Client: A histidine on one helix of my target, an enamine/imine deaminase from the Terrabacteria group, sits among several side chains of a nanobody.

The target sequence is: MTIIKTLKAPKAIGPYSQGILVKDTLYVSGQLPVELETGVKIDDVYAATLKSLAYILEIVKAAGMVKENICKCTVYLKDLGDFATMNKAYSHFFGDHKPARAAFEVSKLPKDVVVEIDCIAVK

The starting nanobody is: QLQLVESGGGLVQAGGSLRLSCTASGSTYLMGWFRQGPGKEREFVAVIRVIGGSTYYVDSVKGRFTISRDNAKNTLYLQMNSLKSEDTAVYYCAAYASSTETGFKYWGKGTRVTVSS

Predicted structure:
């Protein structure tokens, strides 16, 4: 079991790791759409979705993997009414790659963000 | 390095129109416009996916702004109609160079738009 870290995504400031690699499988913690240096949250759902996915990919790359190794994403939305906007950003980010996915509304997210995304990647 | 150069900013009366341009020095995957108003944080405005032309706009500009691209000139446009005083900002062109980029890594220096009432 290998702890995966990168300075290109928000530091783990609690009892969790950015990523945990077990054999060929990487588990990536939920990524919040906050600016890396200031911690200021991004409120636009399109931009926020891209930011969370960008941090996921930084962690995936730190484990020696590529975007196409991402096999499952879970998308947590503050408001399910934002699904189409989230989906547009998600589609723009992944292009032709189509991970398995669940997406649903939650009652609250950390820092009152509009979206959080985690993933599993496999070599 | 991918370089982005904006032009077309200026002073315009409310209700008027402007067209911004952004020329890219190399390949791009996503291109977009951001803006920063006086005393405000930089905010997203619009984006276009280079292949296929899929677009997205923030609600505050939908129906007034149109993002487009001339592939032959490697140039991004923002047509801004029915301008309002709240559209006053420095407008920045931003891009992903490829599908492997982890964000809008490349930024222009900006072009200023002032909308007078």
């Amino acid at each position: 079991m290998t702890i995966i870290k990168t300075l290109k995504a928000p530091k783990a400031i609690g009892p969790y790791s950015q990523g945990i690699l077990v054999k060929d499988t990487l588990y990536v913690s939920g990524q919040l759409p906050v600016e890396l240096e200031t911690g200021v949250k991004i409120d636009d759902v399109y931009a926020a979705t891209l930011k969370s996915l960008a941090y996921i990919l930084e962690i995936v790359k730190a484990a020696g993997m590529v975007k196409e190794n991402i096999c499952k994403c879970t998308v947590y939305l503050k408001d399910l009414g934002d699904f189409a906007t989230m989906n547009k950003a998600y589609s723009h980010f992944f292009g032709d790659h189509k991970p398995a996915r669940a997406a649903f509304e939650v009652s609250k997210l950390p820092k009152d963000v509009v979206v959080e995304i985690d993933c599993i990647a496999v070599k | 390095q991918l370089q982005l150069v904006e032009s077309g900013g200026g002073l315009v009366q409310a209700g008027g129109s402007l067209r911004l341009s952004c020329t890219a020095s190399g390949s791009t995957y996503l291109m977009g416009w951001f803006r920063q108003g006086p005393g405000k944080e930089r905010e997203f405005v619009a984006v276009i996916r280079v292949i296929g032309g899929s677009t997205y706009y923030v609600d505050s500009v939908k129906g007034r702004f149109t993002i487009s691209r001339d592939n032959a000139k490697n140039t991004l446009y923002l047509q801004m109609n029915s301008l309002k005083s709240e559209d006053t900002a420095v407008y920045y062109c931003a891009a992903y160079a490829s599908s492997t980029e982890t964000g809008f890594k490349y930024w222009g220096k900006g072009t200023r738009v002032t909308v007078s009432s």

Consultant: That is target His92, numbering sequentially along each chain rather than by an antibody scheme. Every structure and binding effect we discuss is computed, not measured.

Client: What does the nanobody mutation S99T do?

Consultant: Ser99 hydrogen-bonds through its backbone to target Lys67. With threonine, predicted binding is far weaker, and no reliable pose emerges. Branching at the beta carbon, next to the backbone, may disturb the loop. The starting design remains the parent.

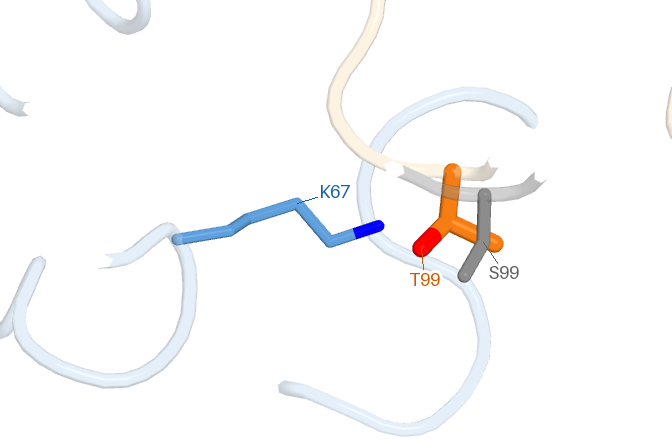
S99T overlaid on the parent's pose near target Lys67, with the old side chain gray, the new one orange and the target blue. Each close-up shows one of several predicted models, with close polar atoms joined by dashes; the text follows the consensus of the predictions, so the two can differ.

Client: And T100S/E101D?

Consultant: The backbone of Thr100 hydrogen-bonds to target Lys61, while Glu101 grazes target Leu57. This design is predicted to bind far more tightly and becomes the parent. Ser100 keeps the bond, and Asp101 brushes target Leu57 and Phe93. Such similar contacts don't explain the gain, and neither mutation can be credited alone.

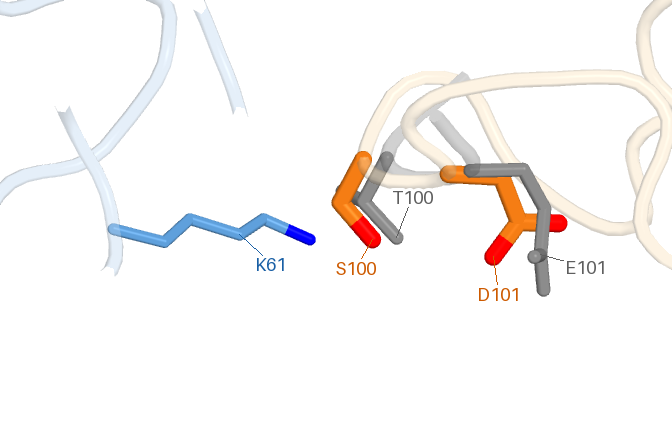
T100S/E101D beside target Lys61.

Client: How does T102V fare?

Consultant: Thr102 rests against target Ala54, Leu57, Glu58 and Lys61, hydrogen-bonding to Glu58. Computed binding goes down. Valine loses that bond and the Lys61 contact, suggesting that the hydroxyl matters. Binder Ser100 also loses its bond to Lys61, and binder Tyr56 its contact with target Lys88.

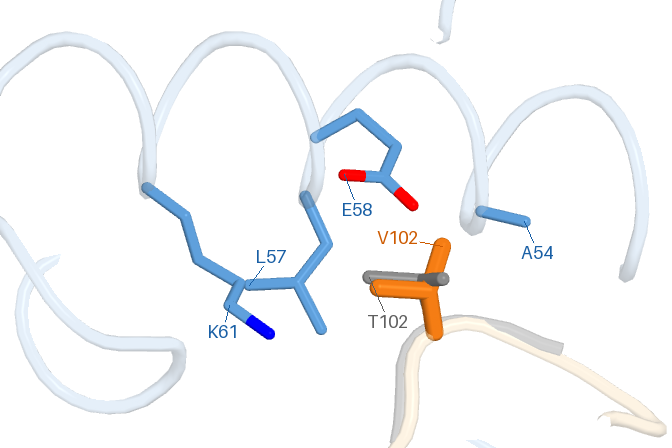
T102V with target Ala54, Leu57, Glu58 and Lys61.

Client: What about Y96R?

Consultant: Tyr96 only skims target Leu50 and Phe93. The design is far less likely to bind, by the model, and has no dependable placement. A charge may be unwelcome beside those hydrophobic residues, or the tyrosine may support the binder's own loop.

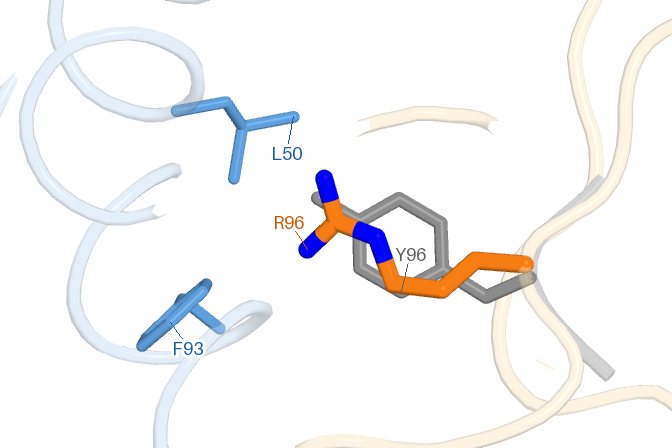
Y96R on the parent's pose, near target Leu50 and Phe93.

Client: And Y56L?

Consultant: Tyr56 lies against target Asp44, Tyr46, Thr85 and Lys88 and hydrogen-bonds to Asp44. Predicted binding is much weaker, with no convincing complex. Leucine has no hydroxyl for that bond and probably cannot span the same patch.

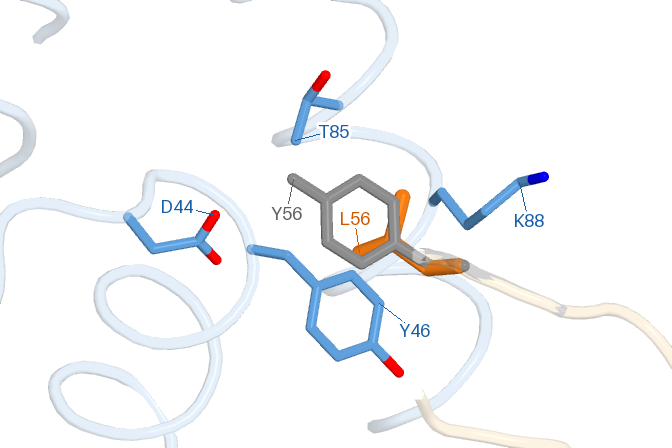
Y56L on the parent's pose, with target Asp44, Tyr46, Thr85 and Lys88.

Client: What happens with Y29W?

Consultant: Tyr29 hydrogen-bonds to the target backbone at His92 and Gly95. Computed binding is about unchanged, so the parent stays. Tryptophan lightly touches target Lys67 and His92 through Gly95, while binder Tyr56 stops packing against target Asp44. The broader, loose contact may offset the lost bonds.

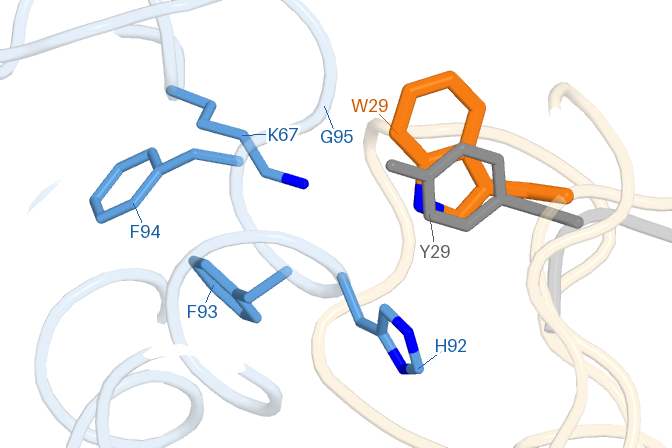
Y29W with target Lys67 and His92 through Gly95.

Client: How about S54F?

Consultant: Ser54 sits against target His92 and hydrogen-bonds to it. The design is predicted to bind far more weakly and cannot be placed with confidence. Phenylalanine removes the hydroxyl and probably crowds the histidine.

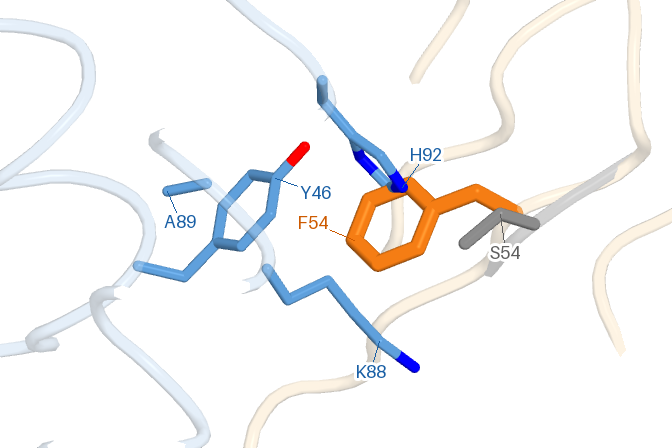
S54F on the parent's pose, among target Tyr46, Lys88, Ala89 and His92.

Client: And D101F/G103L?

Consultant: Asp101 brushes target Leu57 and Phe93, and Gly103 has no consistent partner. Computed binding drops sharply, leaving no trustworthy pose. Added bulk or the loss of glycine's flexibility could distort the loop, but the two mutations' effects can't be separated.

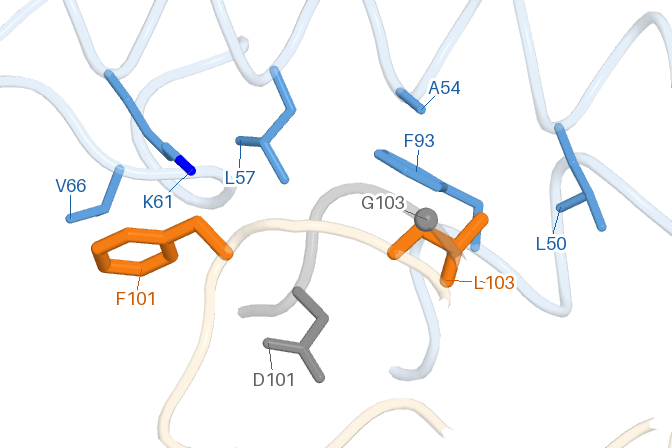
D101F/G103L with target Leu50, Ala54, Leu57, Lys61, Val66 and Phe93.

Client: What does S54T give?

Consultant: Ser54, again, both packs against and bonds to target His92. Predicted binding is weaker. Threonine retains the hydrogen bond but loses the packing, so its extra methyl group may spoil a close fit.

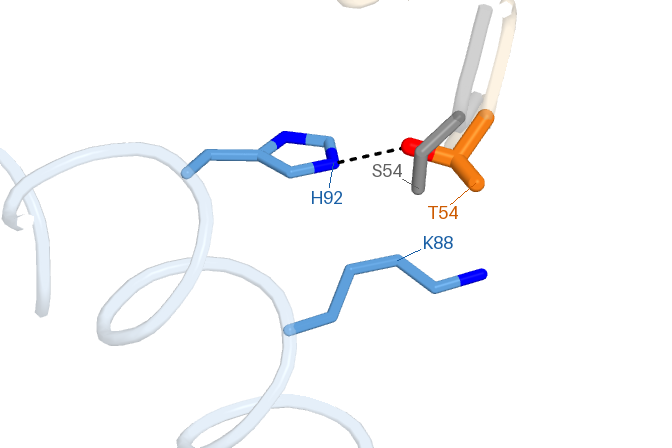
S54T beside target Lys88 and His92.

Client: And L30I?

Consultant: Leu30 leans on target His92. By the model, this design is much less likely to bind, and its pose is uncertain. Isoleucine is equally large and similarly hydrophobic, which points to shape as the likely cause.

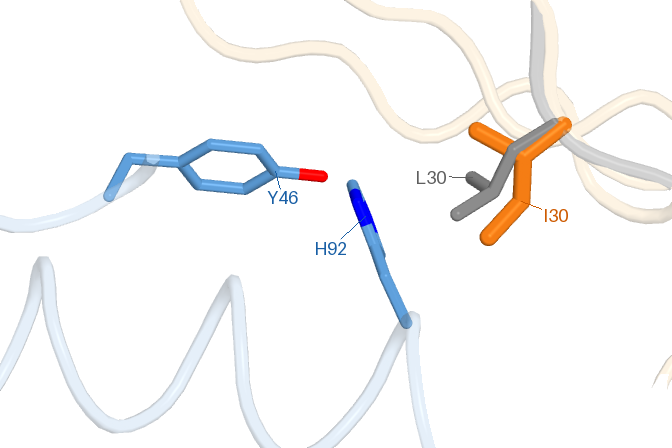
L30I on the parent's pose, near target Tyr46 and His92.

Client: What about S99I?

Consultant: Ser99 still makes its backbone bond to target Lys67. Computed binding falls steeply, and no credible complex forms. Isoleucine is beta-branched like threonine, supporting the idea that this loop position dislikes that shape.

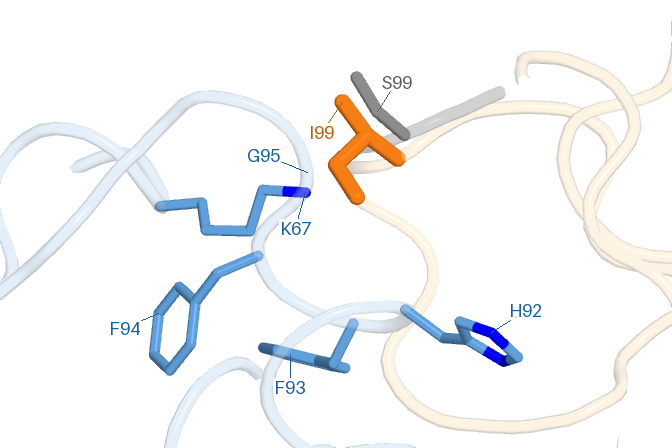
S99I on the parent's pose, with target Lys67 and His92 through Gly95.

Client: How does L30S/G103V do?

Consultant: Leu30 contacts target His92, whereas Gly103 touches nothing steadily on the target. Predicted binding is far weaker, without a settled pose. Serine may give up useful packing, or valine may strain the loop, or both.

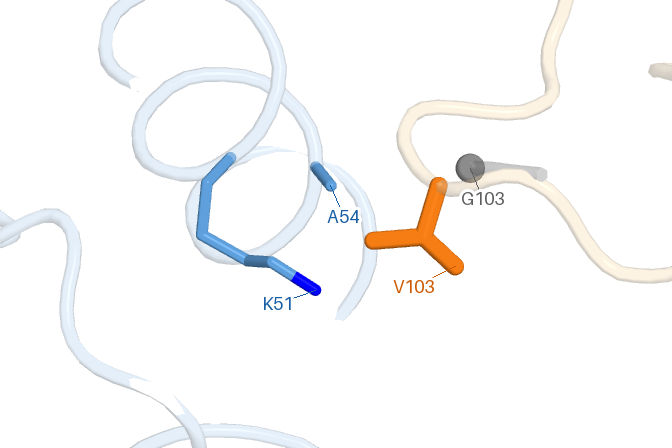
G103V on the parent's pose, near target Lys51 and Ala54.

Client: And T102S?

Consultant: Thr102 meets target Ala54, Leu57, Glu58 and Lys61, with a hydrogen bond to Glu58. Computed binding goes up, making this the parent. Serine packs against the first three and hydrogen-bonds to both Glu58 and Lys61. Dropping the methyl group may let the hydroxyl settle between these charged partners.

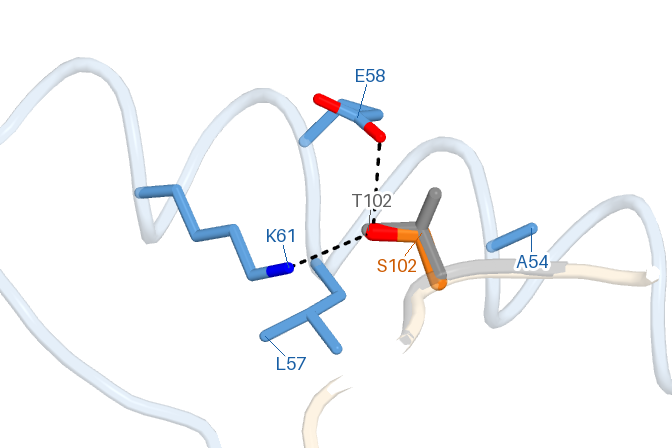
T102S with target Ala54, Leu57, Glu58 and Lys61.

Client: What comes of V47I?

Consultant: Val47 presses against target Tyr46. The design is predicted to bind more weakly. Isoleucine touches the same tyrosine, so the contacts leave the loss unexplained.

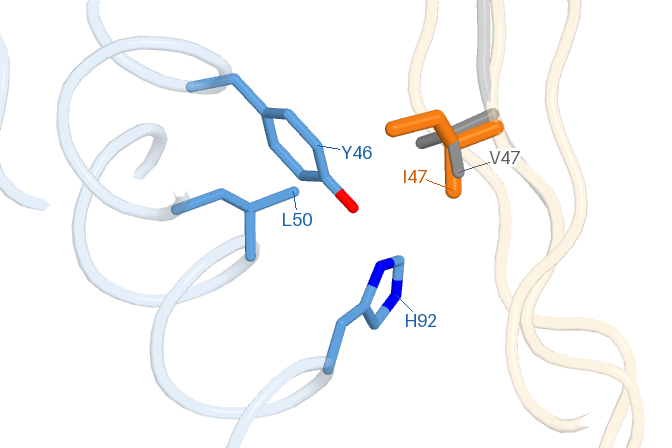
V47I near target Tyr46, Leu50 and His92.

Client: And S99W?

Consultant: Ser99 offers just its backbone bond to target Lys67. Predicted binding is stronger, and this design becomes the parent. Tryptophan keeps that bond, lies against target Lys67, Glu68, Phe94 and His97, and hydrogen-bonds to the Phe94 backbone. Lacking a beta branch, it probably preserves the loop's shape while its ring reaches more surface.

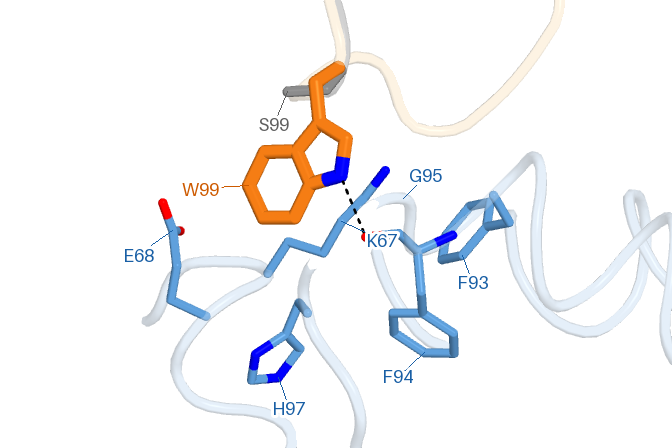
S99W with target Lys67, Glu68, Phe93, Phe94, Gly95 and His97.

Client: What about S102D/G103I?

Consultant: Ser102 contacts target Ala54 and Leu57 and bonds to Glu58 and Lys61, while Gly103 grazes target Ala54. Computed binding goes far down, with no reliable pose. Aspartate may repel Glu58, and isoleucine may crowd the helix, though neither effect is isolated.

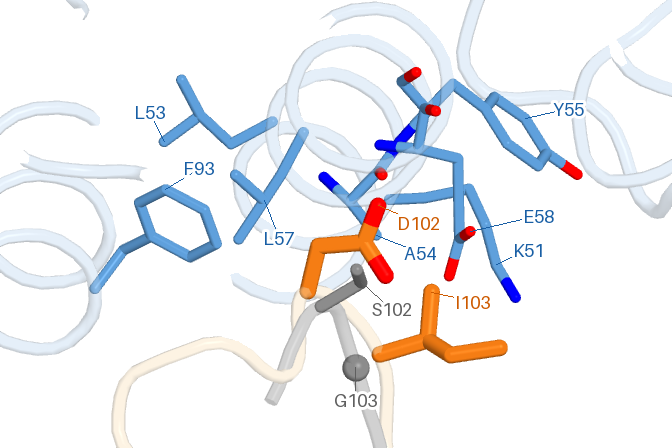
S102D/G103I on the parent's pose, with target residues including Ala54, Leu57 and Glu58.

Client: Which design is best overall?

Consultant: The one carrying S99W/T100S/E101D/T102S. It is predicted to bind far more tightly than the start, with a confidently modelled interface.

Its sequence is: QLQLVESGGGLVQAGGSLRLSCTASGSTYLMGWFRQGPGKEREFVAVIRVIGGSTYYVDSVKGRFTISRDNAKNTLYLQMNSLKSEDTAVYYCAAYASWSDSGFKYWGKGTRVTVSS

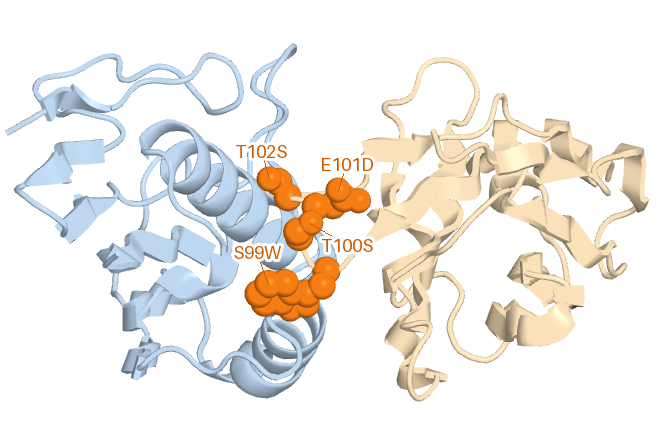
The whole final complex, with the target pale blue, the binder pale orange and side chains that differ from the start as orange spheres.

Client: So what does this target want from a binder?

Consultant: The predictions favor a close fit around target His92, supplied by binder Tyr29, Leu30, Arg49 and a small, polar Ser54, with tryptophan tolerated at 29. Target Tyr46 takes hydrophobic contact from binder Phe44, Val47 and Tyr56, whose hydroxyl can also bond to target Asp44. In the binder's long loop, they favor tryptophan at 99, the Ser100 and Asp101 pair, and a small hydroxyl side chain at 102 facing target Glu58 and Lys61.

They disfavor beta-branching at binder positions 30, 54 and 99, extra bulk at 47 or 54, leucine at 56, arginine at 96 and valine at 102. Keeping Gly103 also looks prudent, although its replacements all come paired with another mutation.